Interviewer: The target is a DUF1801 domain-containing protein from Bacteroidota, with this sequence: MANYKFVSVDDYSRHIPKEHSKQFSELRNNIKSTIPEAEEIISYNMPAYKYNGILVYFAFFPNHIEFYPTPSGIAKFKEQLRDFVFAKGSIKFSFDKELPKKLIEDICKFRLDEKKRNKKTNH

The minibinder starts as: DSEEQAAFLLFPIYVSIVKYLKKAEEEDEDDDEDEKELLKEILSDIEKAMGPETLYSMFILFQ

Predicted complex (target, then binder):
Amino acid sequence: MANYKFVSVDDYSRHIPKEHSKQFSELRNNIKSTIPEAEEIISYNMPAYKYNGILVYFAFFPNHIEFYPTPSGIAKFKEQLRDFVFAKGSIKFSFDKELPKKLIEDICKFRLDEKKRNKKTNH
Amino acid sequence: DSEEQAAFLLFPIYVSIVKYLKKAEEEDEDDDEDEKELLKEILSDIEKAMGPETLYSMFILFQ
């Protein structure tokens, strides 16, 4: 039980409550279509997207999705996060609202571009 | 139950992060401090969602 490891994002998705499976698919597809260069992996048992390091994670919570674009992804977009609950490295997406597709895309593109510029840190 | 299903998803994440942070401290690795700070934030989010006393007890029992 304590050693359970999700082997893929598909495996993770099998445990998403049915009432949230559409939002899960929307979020996953939005990220994948925006940053197709990134590898979809499991990191710390979370869905994650990797290009010269981790770009973003996300995880399902009882009443919301937590999106983890790391602190730079938050700092860059603070003005656009005014209507969201966010912390240093995270944004809460309530299940009662539509996912902010454009914002998610912009954050993912920013993180990818940031990692492309920092390619010497991959060693 | 939705809460039970979410706990099933969250506990493996919590354990994975705690194991990593414990190992990093013991080995005195030259780790990315920004990554460690994010991982601690994720732990805090999970503790809020599940309850920190319950998680600590479960962690002790399953380690």

Designer: Every structure and binding effect described here is a computational prediction, not a measurement.

Interviewer: What does Q5S+F8L+E35N do to the binder?

Designer: It is predicted to be tolerated, and the parent sequence stays. In helix 1, F8 rests against target Y4 and H15, whereas the smaller L8 only grazes target F6, and S5 remains peripheral. In helix 2, N35 gives up the hydrogen bond from E35 to target Y44. These contacts appear dispensable here.

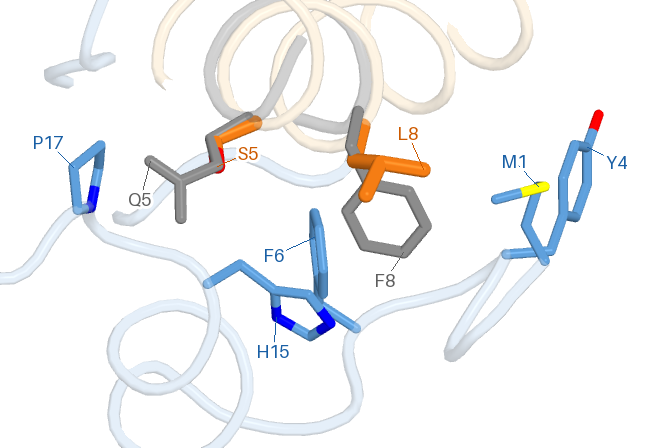
Binder substitutions F8L and Q5S near target Y4, F6, H15 and P17, with old side chains gray, new ones orange and target residues blue. These views use one predicted model apiece and draw its polar contacts as dashes; some don't hold up in repeat predictions, and the text doesn't count them.

Interviewer: How about S16W+K19L+I46M?

Designer: Predicted affinity decreases sharply. W16 lies against target K5, Y44 and N45 but lacks the serine's hydrogen bond to N45. L19 cannot keep the lysine's hydrogen bond to target N3, while M46 touches target F61 just as I46 does. Lost polar contacts or the tryptophan's bulk may be responsible.

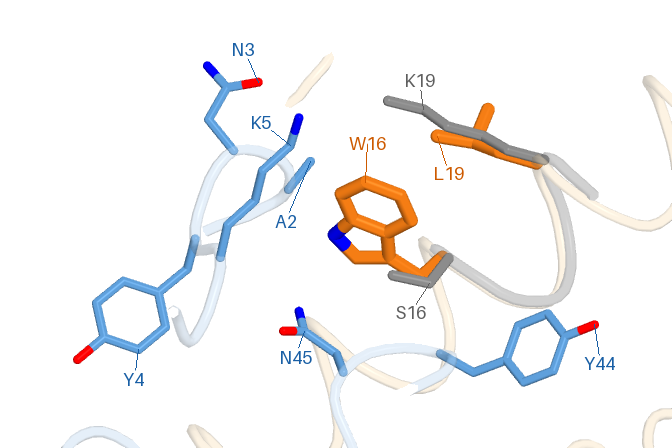
S16W and K19L beside target N3, K5, Y44 and N45.

Interviewer: And F11V+I13R+E41D?

Designer: This is predicted to be severely damaging, and no reliable complex emerges. In the parent sequence, F11 has no stable contact, I13 sits against target N45 and M46, and E41 hydrogen-bonds to the target loop at G89 and S90. Arginine may put a charge where a hydrophobic group fits better, and aspartate may fall short of the loop.

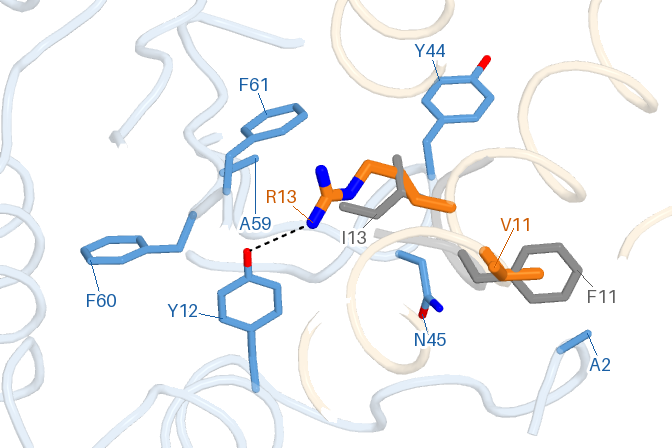
I13R and F11V, with target Y12, Y44, N45 and F61.

Interviewer: What happens with S16N+K19M+E41H?

Designer: The combination is expected to reduce affinity. N16 stays against target Y44, but the hydrogen bonds from positions 16 and 19 to target N45 and N3 disappear. H41 touches target Y68 and still bonds to S90, yet loses the glutamate's hold on the loop backbone. A carboxylate may suit that backbone better.

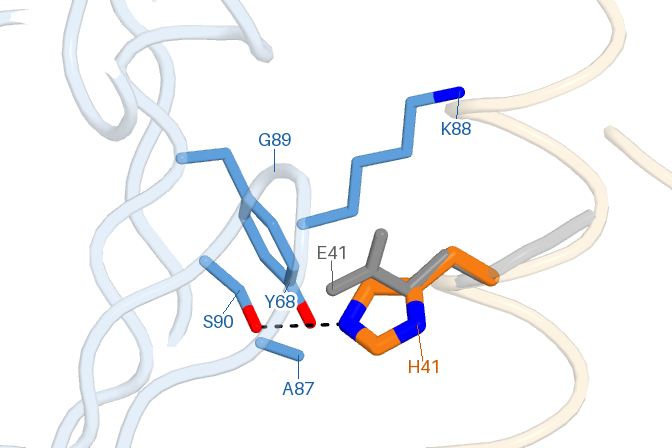
E41H beside target Y68, G89 and S90.

Interviewer: Where does L9T+I13Y+E41D lead?

Designer: To a steep decrease in predicted affinity, with no dependable binding arrangement. L9 normally nestles among target F6, Y12, H15 and I16, a largely hydrophobic patch that a small, polar threonine would probably fill poorly. Position 13 also grows and position 41 shortens, so the cause remains open.

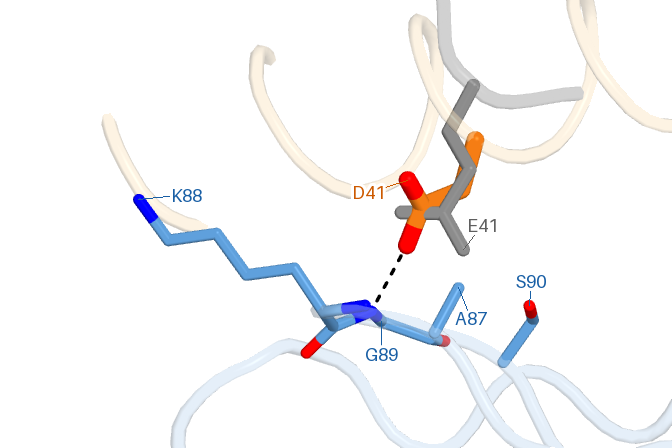
E41D with the target loop from A87 to S90.

Interviewer: What about E3Q+P12G+D28G?

Designer: This is predicted to be advantageous, and it becomes the parent sequence. Q3 brushes target P62 and N63, while G28, in a binder loop, makes no lasting contact. G12 only skims target Y4 and N45, giving up the proline's contact with target F6 and its backbone hydrogen bond to N45. Binder S16 and E41 also lose hydrogen bonds, but S2, F8 and F11 gain contacts with target P17, A2 and Y4, respectively. Removing proline may let helix 1 settle differently, though no substitution is tested alone.

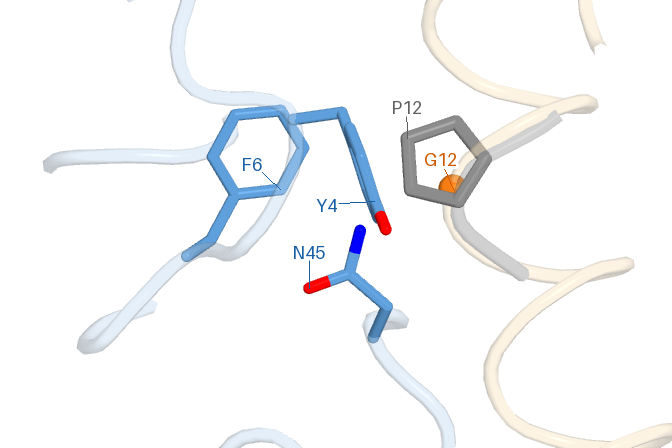
P12G near target Y4, F6 and N45.

Interviewer: How does Q5I+A6L+D45E compare with that?

Designer: Predicted affinity is essentially unchanged, so the parent sequence stands. I5 keeps the contact with target P17, and L6 extends beyond target P62 to P17, F60 and F61. E45 trades a hydrogen bond to target Y68 for a salt bridge with target K92. Binder F8 meanwhile loses target A2, F6 and H15, so gains and losses may cancel.

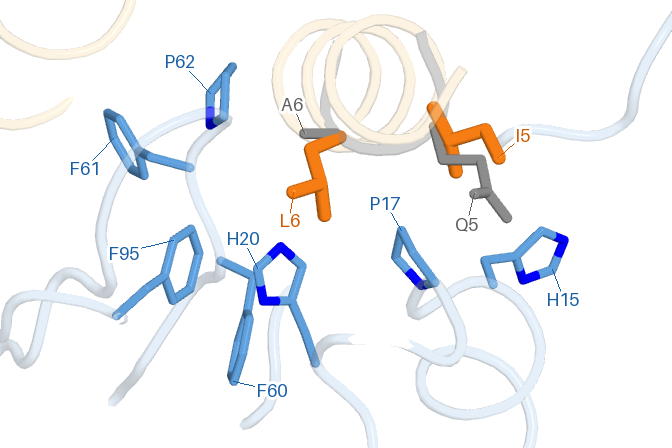
A6L and Q5I near target P17, F60, F61 and P62.

Interviewer: And I13L+Y20F+L38I?

Designer: Conservative as they look, together they are expected to reduce affinity greatly. L13 keeps target M46 but swaps N45 for Y44, which F20 also touches, as Y20 does. I38 keeps target T70 and picks up P71 but loses Y57 and G89, and binder D45 loses its bond to target Y68. Side-chain branching may matter as much as hydrophobicity here.

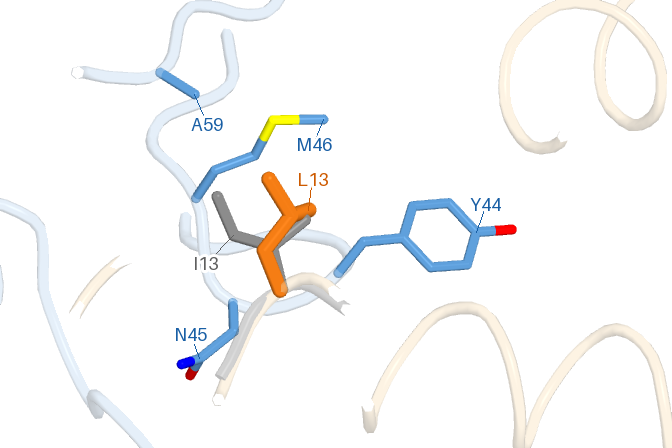
I13L among target Y44, N45, M46 and A59.

Interviewer: What comes of I13M+A49P+F62Y?

Designer: The set is predicted to be damaging. M13 keeps target M46 and exchanges N45 for A59 and F61. P49 largely loses the alanine's contact with target F61, and proline may distort the end of helix 2. In helix 3, Y62 retains the contacts with target A2 and Y4, making it a less likely cause.

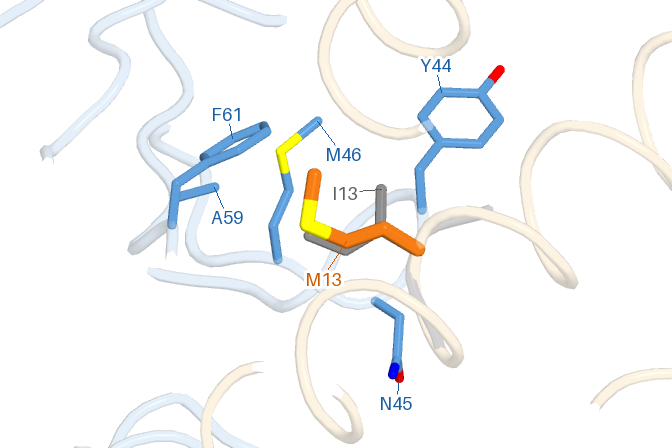
I13M with target M46, A59 and F61.

Interviewer: What about S16P+D45H+F62Y?

Designer: These are predicted to be tolerated, without displacing the parent sequence. P16 still meets target Y44, and Y62 keeps its neighbors. H45 preserves the contact with target F61 and the hydrogen bond to Y68, while removing a negative charge beside target E66. That should ease repulsion, but no net benefit appears.

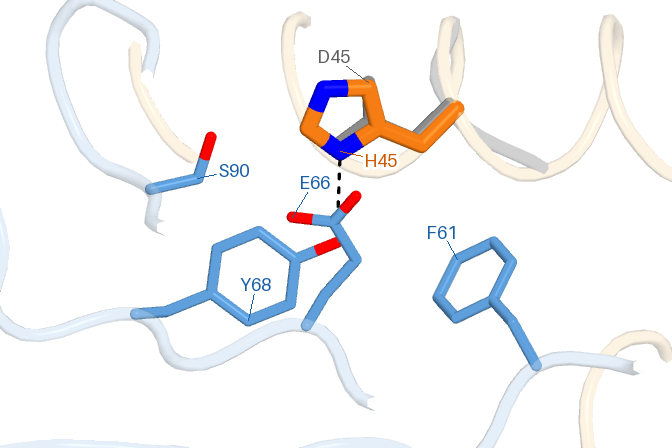
D45H beside target F61, E66 and Y68.

Interviewer: How does I17V+E41G+D45N fare?

Designer: Predicted affinity decreases. V17 still touches target Y44, but G41 has no side chain to bond with target G89 and S90. N45 in the binder stays against target F61 and sheds the charge, yet loses the hydrogen bond to target Y68. Binder E37 and L38 also lose target K88 and T70, respectively, suggesting a looser hold by helix 2.

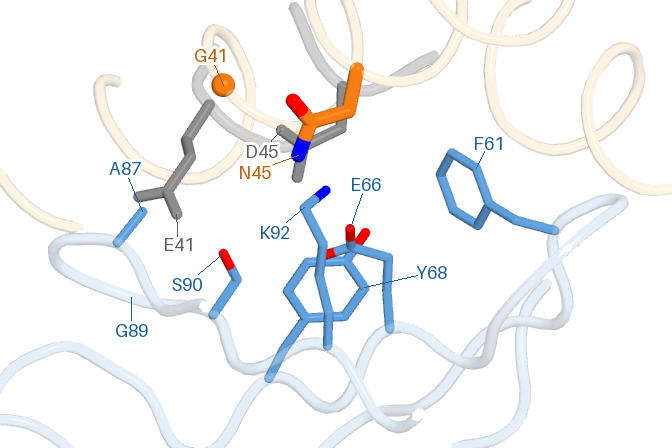
D45N and E41G near target F61, Y68, G89 and S90.

Interviewer: And K19Y+L38K+D45G?

Designer: They are predicted to be highly damaging, leaving the binder without a credible placement. Y19 would remove a like-charge pairing with target K5. However, K38 puts a charge where leucine lies against target Y57, T70 and G89, and G45 removes the side chain meeting target F61 and Y68. Either might undermine helix 2's fit.

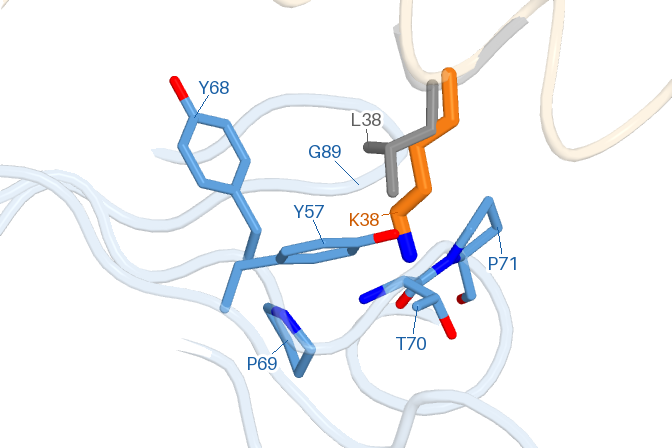
L38K laid onto the parent sequence's pose, near target Y57, T70 and G89.

Interviewer: What does Y20H+D31M+F62Y do?

Designer: It is expected to enhance affinity, and this design is the new parent sequence. H20 stays against target Y44 and adds a hydrogen bond to it. M31, like the loop aspartate it replaces, has no persistent contact. Y62 keeps target Y4 and shifts from A2 to M1. Binder A6 and L9 also gain target F60, while I13 loses target N45. Since F62Y appears earlier in designs without a gain, H20 is a plausible contributor, though its effect is not isolated.

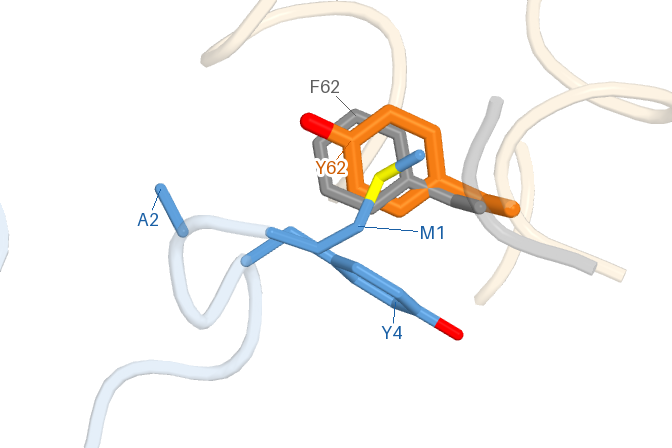
F62Y beside target M1, A2 and Y4.

Interviewer: How about K23L+D34E+D45H?

Designer: Predicted affinity holds about level, and the parent sequence is kept. Positions 23 and 34 make no regular contact before or after. H45 again touches target F61, E66 and Y68 and preserves the hydrogen bond to Y68, so histidine seems an equivalent alternative to aspartate.

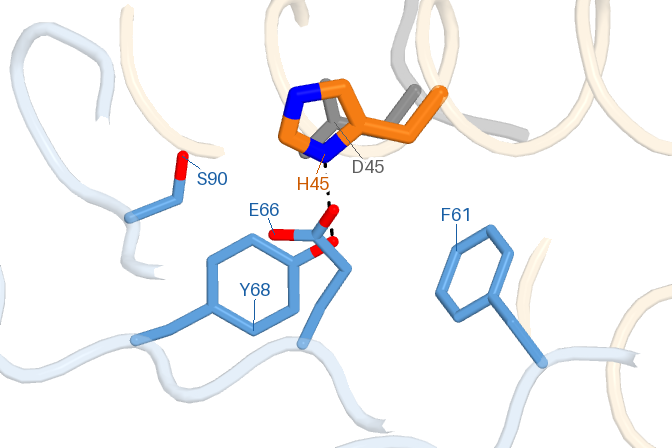
D45H with target F61, E66, Y68 and S90.

Interviewer: And S2R+E35S+I42E?

Designer: A large reduction in affinity is expected, and no trustworthy complex forms. In the parent sequence, S2 touches target P17, E35 bonds to target Y44, and I42 lies against target M46 and Y68. Losing the E35 bond is tolerated earlier, so I suspect E42, which would put a carboxylate on a hydrophobic surface near target E66.

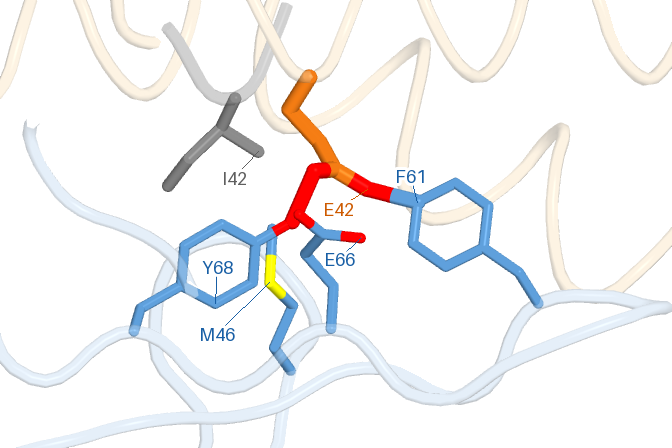
I42E near target M46, F61, E66 and Y68.

Interviewer: What happens with I13Y+H20V+Y62D?

Designer: Predicted affinity decreases dramatically. Y13 reaches beyond target M46 to Y12, N45, A59 and F61, and hydrogen-bonds to Y12 and the F60 backbone. Yet binder A6 and L9 lose target F60, and L9 loses H15, perhaps because the ring crowds helix 1. V20 cannot hydrogen-bond to target Y44, and D62 loses target Y4 and only skirts M1 and A2. The tyrosine's extra contacts evidently do not compensate.

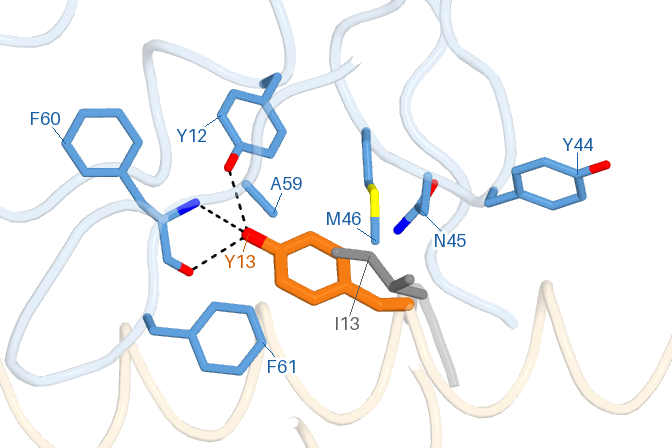
I13Y among target Y12, M46, A59, F60 and F61.

Interviewer: Which design is best overall?

Designer: The one carrying E3Q+P12G+D28G and Y20H+D31M+F62Y, which has a confidently modelled interface and higher predicted affinity than the start: DSQEQAAFLLFGIYVSIVKHLKKAEEEGEDMDEDEKELLKEILSDIEKAMGPETLYSMFILYQ

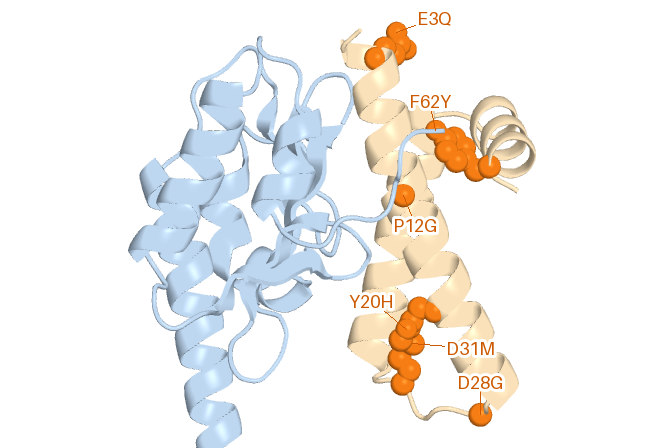
The whole final complex, with the target pale blue, the binder pale orange and side chains that differ from the start as orange spheres.

Interviewer: What does this target want from a binder?

Designer: The predictions favor a closely fitted hydrophobic center. In the binder, that means L9 against target F6, Y12, H15 and F60, I13 and I42 against target M46, L38 against target Y57 and T70, and L10, I46 and A49 around target F61. Every design that replaces I13 does worse, although always alongside other substitutions.

Around that center, they favor polar side chains with the right reach: E41 for the target's G89 and S90 loop, aspartate or histidine at 45 for target Y68, and H20 for target Y44. The best design also has glycine at 12 and an aromatic residue at 62 beside target Y4, while positions 5, 6, 8, 23 and 34 accept some variation.

The predictions argue against charges at binder positions 13, 38 and 42, a shorter side chain at 41, and assuming that a similar or larger hydrophobic residue will fit just as well.